How does a small helical protein grip a surface where oily side chains lie among charged and polar ones? It has to cover the hydrocarbon without stranding polar groups away from water or a partner. That is the problem posed by this site on D-lactate dehydratase from Chytriomyces confervae.

Target sequence: MKSILFILTNHADLGTTGKKTGFWISEVAHPYNFLKDKYKLVFASPLGGPSPVDPGSLEAHADDAEVKTFLADPVAQKLVATTVVLNTLDPKDFDAVLYPGGHGPMYDLAVDAFSLGFAARMYEQNKIVAALCHGPAGIADVKLSDGSFLVSGKNVTGFANTEEDAVQLSAFMPFLLEDKLKQNGGVYTKKGDWASYVVVDGRLVTGQNPASGHELAKKLHEMLG

Starting minibinder, 63 residues: REEQIRELKEMLEELLDEGYEFLEAWVEIIEYFVEKYGDEFDAVELYQDQEYYYEEYKRRKAQ

A model of the two together, with the target as the first chain:
């Protein structure tokens, strides 16, 4: 059975807003529910242990049956509460890595040397590297062994500047994700705000926003299955 | 509903008093609720108040 690694944030503070953040609940729940019966799923984070959920995502998805199923799944909740310490894992043991979004990744995964190196090794071992929403923050600064950015010359997407403006958080972000992807040489494209959009460039798979979770999970299965 | 919340608080206190870590206790409670209630409880609603239940426990024990 092939293995998929979810790399989750440990970061809970949404900049200087006084609000909390973390991973966006649907972006983990939707892929998890689809993939859990098909693949071995491992959850890891830079520090290990609990990964925080963005409280706003619970409100936004209060009526989402898949989110309800995820939160009522004891196996899933144990995975989130007891994530593996990322630096104990070896890329050779996984067939794909997925970076779910939420604003947490913008603050920790974007600059975590082990996570950046892990993604580089995954890609260079011909494994799938996937991310959606703000998850691409965890891969935007990944450098390959030749010193080039992973995203350079690649078709990519991620949470758009217009979407960050729409949620009124642009001023609180350490950087704008769309801009960072372009600055590092990514060929950035998007659809309208909140539309499902997944871009595949070889083994690099990116999704624009929370609505892209199902499409991204199905693409991963198509590529692995 | 009120009965489920009372039951959750009682279970949480019992498990934490026995030495469970908070999120370990939470997983045990969810497993129990699934077995007892099936889909007749709202996991999102419970999770939204998760930190409140833990802070309430800590306040009671600090007194």
């Amino acid at each position: 059975m092939k293995s998929i690694l979810f790399i989750l944030t440990n970061h809970a503070d949404l900049g200087t807003t006084g609000k909390k953040t973390g991973f966006w609940i649907s972006e983990v729940a939707h892929p998890y529910n689809f993939l859990k019966d098909k693949y071995k799923l491992v959850f890891a984070s830079p520090l290990g242990g609990p990964s925080p959920v963005d409280p706003g995502s619970l409100e936004a998805h209060a009526d989402d049956a898949e989110v309800k199923t995820f939160l009522a799944d004891p196996v899933a909740q144990k995975l989130v509460a007891t994530t593996v310490v990322l630096n104990t894992l070896d890329p050779k043991d996984f067939d794909a890595v997925l970076y779910p979004g939420g604003h947490g990744p913008m603050y920790d995964l974007a600059v975590d040397a082990f996570s950046l190196g892990f993604a580089a090794r995954m890609y260079e071992q011909n494994k799938i590297v996937a991310a959606l929403c703000h998850g691409p923050a965890g891969i935007a600064d990944v450098k390959l062994s030749d010193g080039s950015f992973l995203v350079s010359g690649k078709n990519v997407t991620g949470f758009a500047n217009t979407e960050e403006d729409a949620v009124q958080l642009s001023a609180f972000m350490p950087f704008l994700l769309e801009d960072k992807l372009k600055q590092n040489g990514g060929v950035y494209t998007k659809k309208g705000d909140w539309a499902s959009y997944v871009v595949v460039d070889g083994r690099l798979v990116t999704g624009q926003n929370p609505a892209s979770g199902h499409e991204l999970a199905k693409k991963l299965h198509e590529m692995l299955g | 509903r009120e009965e489920q919340i009372r039951e959750l608080k009682e279970m949480l206190e019992e498990l934490l008093d026995e030495g469970y870590e908070f999120l370990e206790a939470w997983v045990e409670i969810i497993e129990y609720f699934v077995e007892k209630y099936g889909d007749e409880f709202d996991a999102v609603e419970l999770y939204q108040d998760q930190e409140y239940y833990y802070e309430e426990y800590k306040r009671r024990k600090a007194q």

All structures and binding effects here are computed, not measured in a laboratory. Each step mutates the incumbent, the best binder so far.

## Step 1: Position 30

Is Ile30 to Tyr an upgrade?

Prediction: No, a large downgrade. Ile30, on the binder's second helix, rests against target Ala72. With Tyr the binder cannot be placed reliably, perhaps because the ring needs too much room.

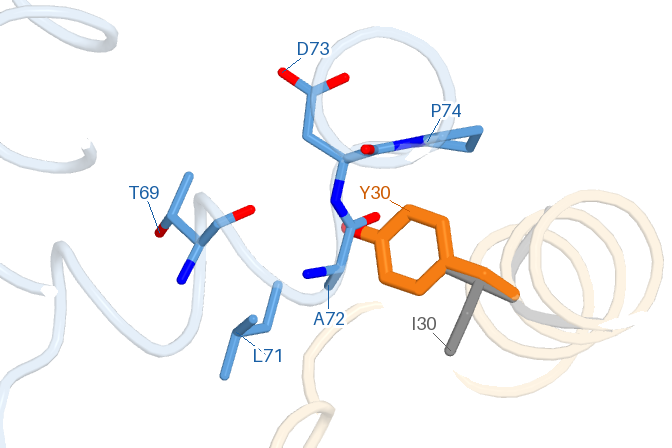
Ile30 to Tyr, overlaid on the incumbent's pose, with the old side chain gray, the new one orange and target residues, including Ala72 and Pro74, blue. Each close-up shows one of several predicted models, with close polar atoms joined by dashes; some don't hold up in repeat predictions, and the text doesn't count them.

## Step 2: Position 16

How would binding shift with Leu16 to Ala?

Prediction: It would likely weaken greatly. Neither side chain at this first-helix position steadily touches the target, yet binder Gln48 loses target Leu58. Leu16 may support the binder's own fold.

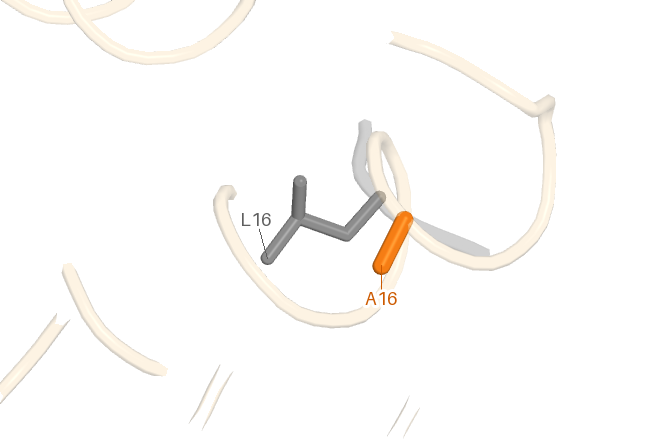
Leu16 to Ala, with no target residue near enough to draw.

## Step 3: Position 31

Does Glu31 to Tyr reduce the binder's hold?

Prediction: Yes, the modelled hold is reduced. Both side chains reach from the second helix to target Pro74, so the contacts leave the loss unexplained.

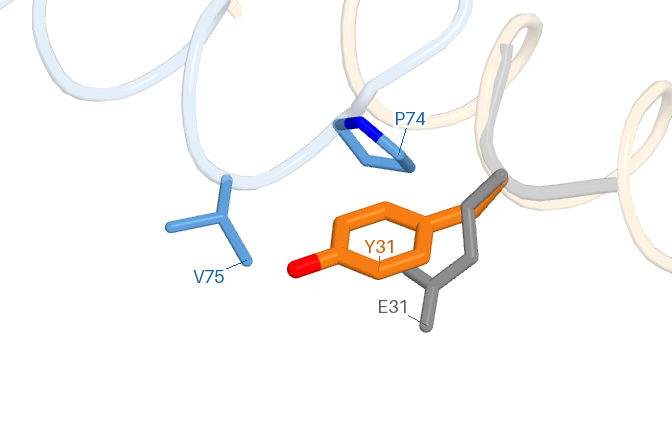
Glu31 to Tyr beside target Pro74 and Val75.

## Step 4: Position 44

Is Val44 to Asn worth synthesizing for tighter binding?

Prediction: No, it is expected to bind far worse. Val44, on the third helix, nestles against target Ala62, Lys68 and Leu71. Asn leaves the docking uncertain, plausibly because its amide gives up water for a largely hydrocarbon surface.

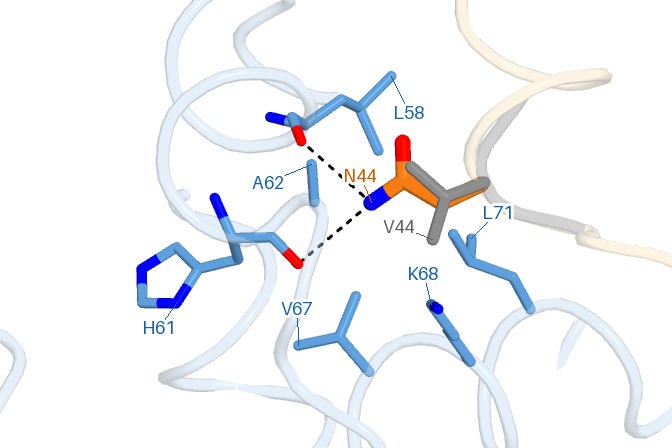
Val44 to Asn near target Ala62, Lys68 and Leu71.

## Step 5: Position 47

Is Tyr47 to Leu an upgrade?

Prediction: Yes, and it becomes the incumbent. On the third helix, Leu keeps Tyr's contacts with target Leu58 and Leu71 but gives up Val53. Elsewhere, binder Trp26 now lies against target Gln77 and hydrogen-bonds to it, while binder Asp42 forms a salt bridge with target Lys68. A smaller, still oily side chain may let the binder settle into these interactions.

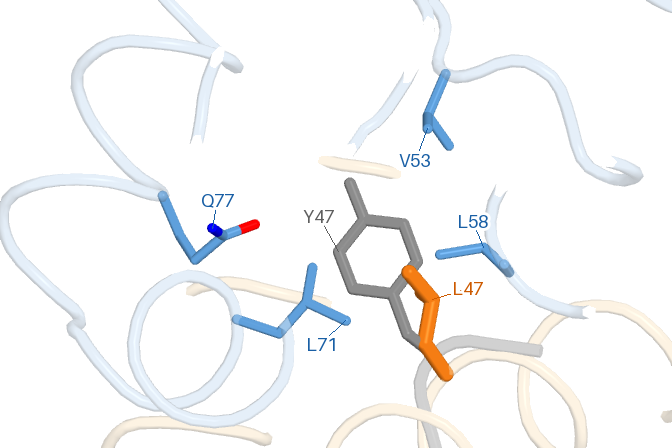
Tyr47 to Leu among target Val53, Leu58, Leu71 and Gln77.

## Step 6: Positions 26 and 47

How would binding shift with Trp26 to His plus Leu47 to Lys?

Prediction: It would likely weaken sharply. His26, on the second helix, still touches target Gln77 but lacks the hydrogen bond. Lys47 keeps target Leu58 and loses Leu71, its charge perhaps ill suited to that oily patch. Binder Ile30 also parts from target Pro74, and binder Val44 from target Leu58. Neither mutation can be blamed alone.

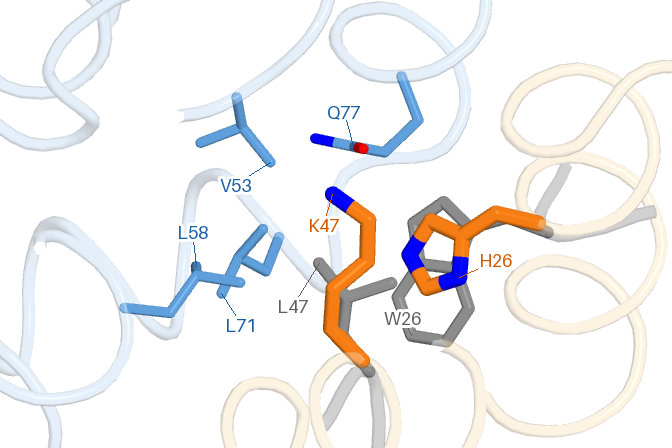
Trp26 to His and Leu47 to Lys near target Leu58, Leu71 and Gln77.

## Step 7: Position 26

Does Trp26 to Leu loosen the binder's grip?

Prediction: Yes, the computed grip is much weaker. No dependable bound arrangement emerges. Leu lacks Trp's broad ring and cannot donate its hydrogen bond to target Gln77, suggesting that oiliness alone is insufficient here.

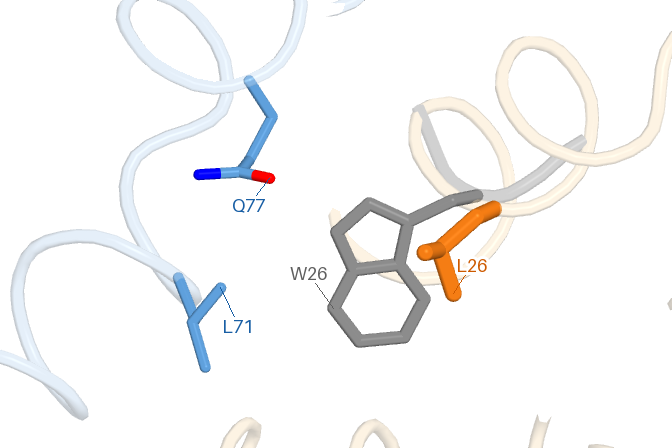
Trp26 to Leu, overlaid on the incumbent's pose, beside target Leu71 and Gln77.

## Step 8: Positions 39 and 47

Is Asp39 to Gly plus Leu47 to Tyr worth making for tighter binding?

Prediction: Yes, likely worth it, and both mutations carry forward. Tyr47 regains target Val53. Binder Leu23 adds target Val80, and binder Trp26 now leans on target Leu71 and hydrogen-bonds to its backbone.

Because Tyr47 restores the original residue, only Gly39 separates this incumbent from the start, which it far surpasses. Neither Asp nor Gly at this loop position steadily contacts the target. Gly tolerates backbone angles that other residues resist, so it may ease the turn between the second and third helices.

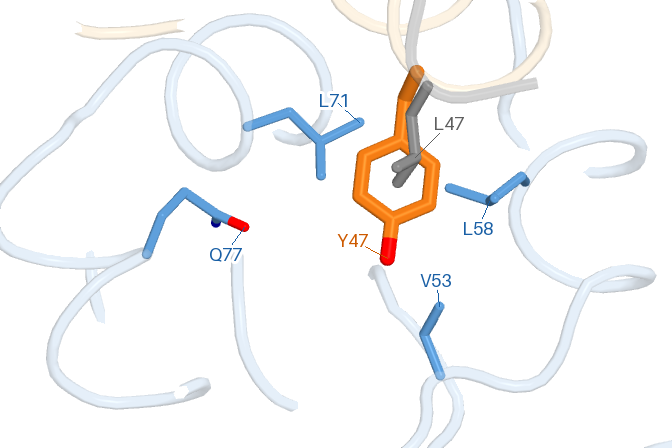
Leu47 to Tyr among target Val53, Leu58, Leu71 and Gln77.

## Step 9: Position 42

Is Asp42 to Trp an upgrade?

Prediction: No, a steep downgrade. From the binder's loop, Asp42 touches target Lys68 and pairs with its positive charge. Bulky, neutral Trp cannot form that salt bridge, which may be why the binder's placement becomes doubtful.

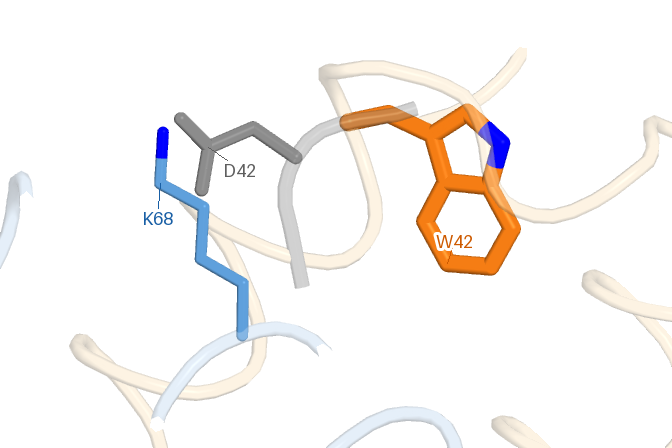
Asp42 to Trp, overlaid on the incumbent's pose, beside target Lys68.

## Step 10: Position 23

How would binding shift if the binder took on Leu23 to Glu?

Prediction: It would likely weaken a great deal. Leu23, on the second helix, covers target Pro50, Val80 and Ala81. Glu loses Val80, and its charge probably sits poorly on this nonpolar patch. Binder Val27, Ile30 and Asp42 also lose their packing against target Lys78, Pro74 and Lys68, respectively.

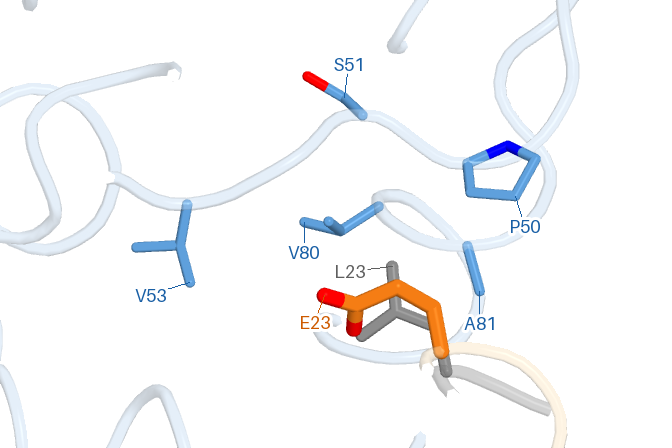
Leu23 to Glu near target Pro50, Val80 and Ala81.

## Step 11: Position 30

Does Ile30 to Val reduce the hold?

Prediction: No, the modelled hold is about the same, and Ile stays. Val, one carbon smaller, still reaches target Ala72 and Pro74. Given Tyr's result, this position appears to suit a compact, branched side chain.

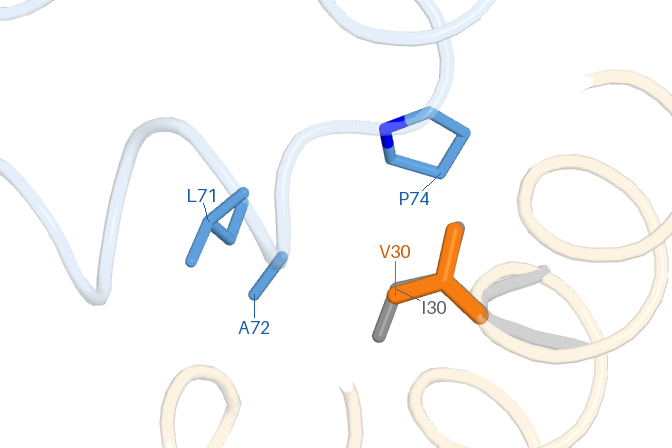
Ile30 to Val beside target Leu71, Ala72 and Pro74.

## Step 12: Position 47

Is Tyr47 to Asn worth synthesizing for tighter binding?

Prediction: No, expected binding is far worse. The binder finds no trustworthy position. Short, polar Asn is probably a poor cover for target Val53, Leu58 and Leu71, whereas Tyr and Leu both offer ample nonpolar surface.

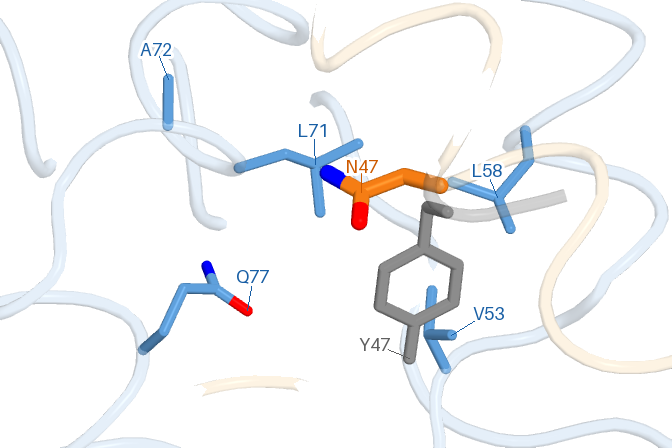
Tyr47 to Asn, overlaid on the incumbent's pose, near target Val53, Leu58 and Leu71.

## Step 13: Position 48

Is Gln48 to Leu an upgrade?

Prediction: No, more of a sidegrade, so Gln stays. Gln48, on the third helix, only grazes target Leu58 and Glu59. Leu makes fuller contact with Leu58, but perhaps too near the rim to matter.

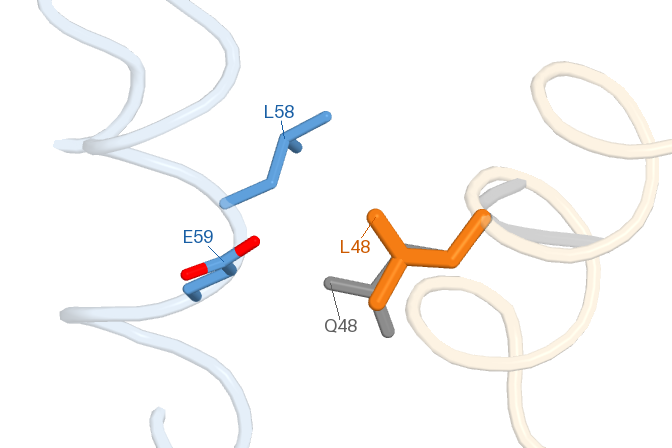
Gln48 to Leu beside target Leu58 and Glu59.

## Step 14: Position 43

How would binding shift with Ala43 to Met?

Prediction: It would likely weaken greatly. At this third-helix position, both side chains meet target Lys68, Leu71 and Ala72. However, binder Ile30, Val34 and Asp42 lose their packing against target Pro74, Ala72 and Lys68, respectively. The longer Met may wedge the surfaces apart.

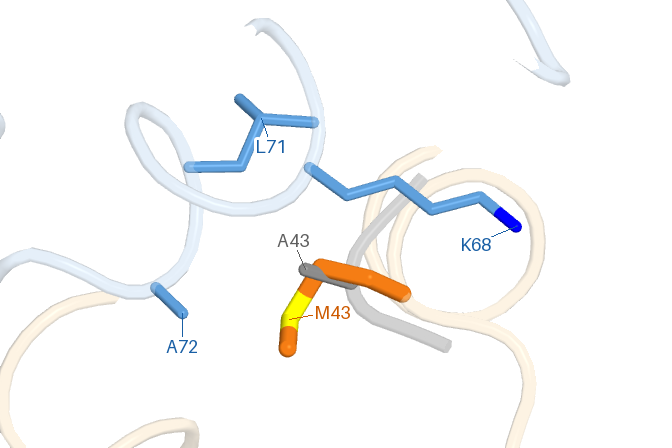
Ala43 to Met among target Lys68, Leu71 and Ala72.

## Step 15: Positions 23 and 42

Do Leu23 to Ala and Asp42 to Ser together reduce the hold?

Prediction: Yes, the computed hold falls steeply, and the complex becomes uncertain. Ala offers less hydrocarbon to target Pro50, Val80 and Ala81, while Ser has no charge for target Lys68. Either loss, or both, could be responsible.

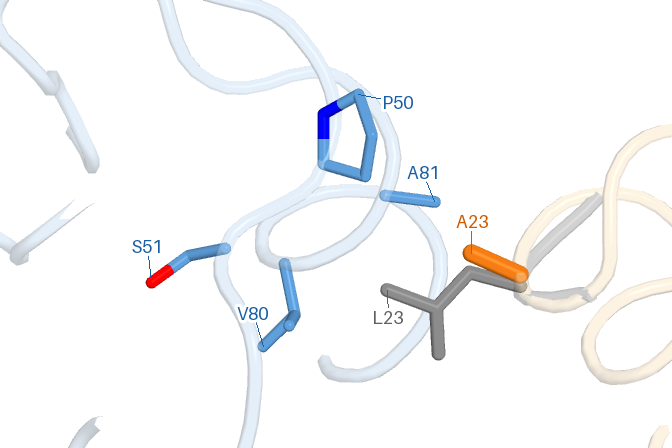
Leu23 to Ala, overlaid on the incumbent's pose, near target Pro50, Val80 and Ala81.

## Step 16: Position 51

Is Glu51 to Gln worth making for tighter binding?

Prediction: Probably not; modelled binding looks unchanged, and Glu stays. Both side chains merely brush target Pro55 and Leu58 from the third helix, so the charge seems unimportant.

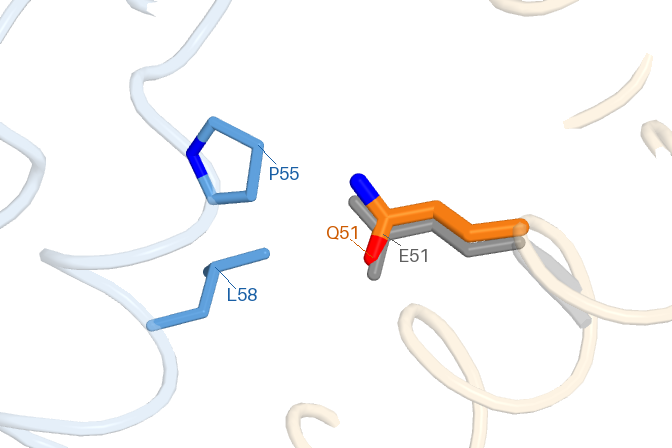
Glu51 to Gln near target Pro55 and Leu58.

## Step 17: Position 21

Is Glu21 to Asp an upgrade?

Prediction: No, a sidegrade, and the incumbent stands. This loop residue keeps its charge and only skims target Pro50 at either length.

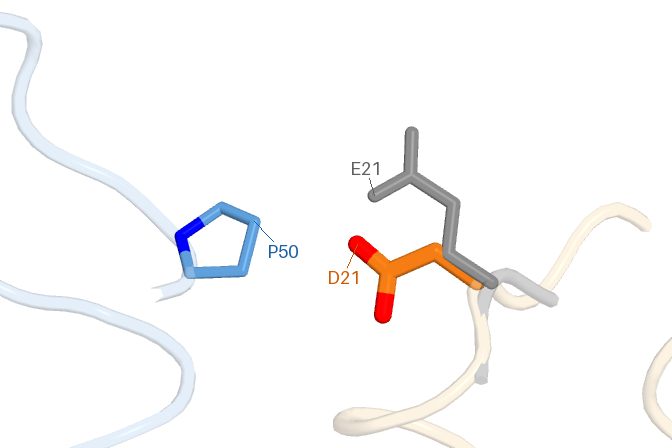
Glu21 to Asp near target Pro50.

## What does this target want from a binder?

The best design comes from step 8. It differs from the start only by Asp39 to Gly, yet is predicted to bind far better, with a confidently modelled interface.

Final sequence: REEQIRELKEMLEELLDEGYEFLEAWVEIIEYFVEKYGGEFDAVELYQDQEYYYEEYKRRKAQ

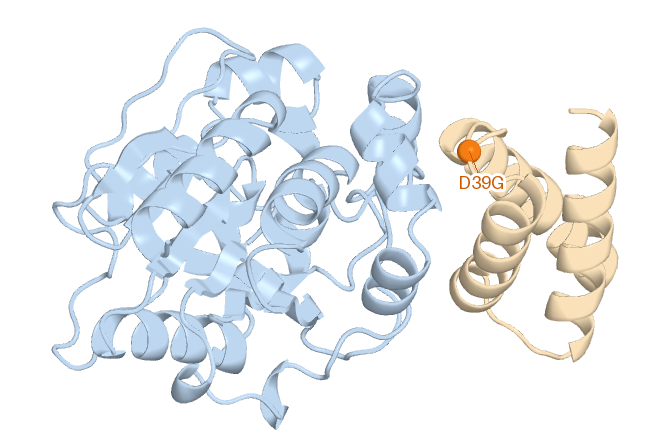
The final complex, with the target pale blue, the binder pale orange and the Asp39 to Gly site as orange spheres.

The predictions favor a nonpolar face on the binder's second and third helices. Leu23 covers target Pro50, Val80 and Ala81, while Ile or Val at 30 meets target Ala72 and Pro74. Small Ala43 and Val44 fit against target Lys68 and Leu71. Position 47 suits Tyr or Leu over target Leu58 and Leu71, though Leu is untested alongside Gly39.

They also favor specific polar partners: binder Trp26 for target Gln77 and the Leu71 backbone, and binder Asp42 for target Lys68. Away from the interface, they favor Gly39 in the binder's loop and Leu16 in its first helix.

The mutations tried at rim positions 21, 48 and 51 make little difference. The predictions argue against extra bulk at 30, 42 or 43, Tyr at 31, and charged or small polar side chains at 23, 44 or 47.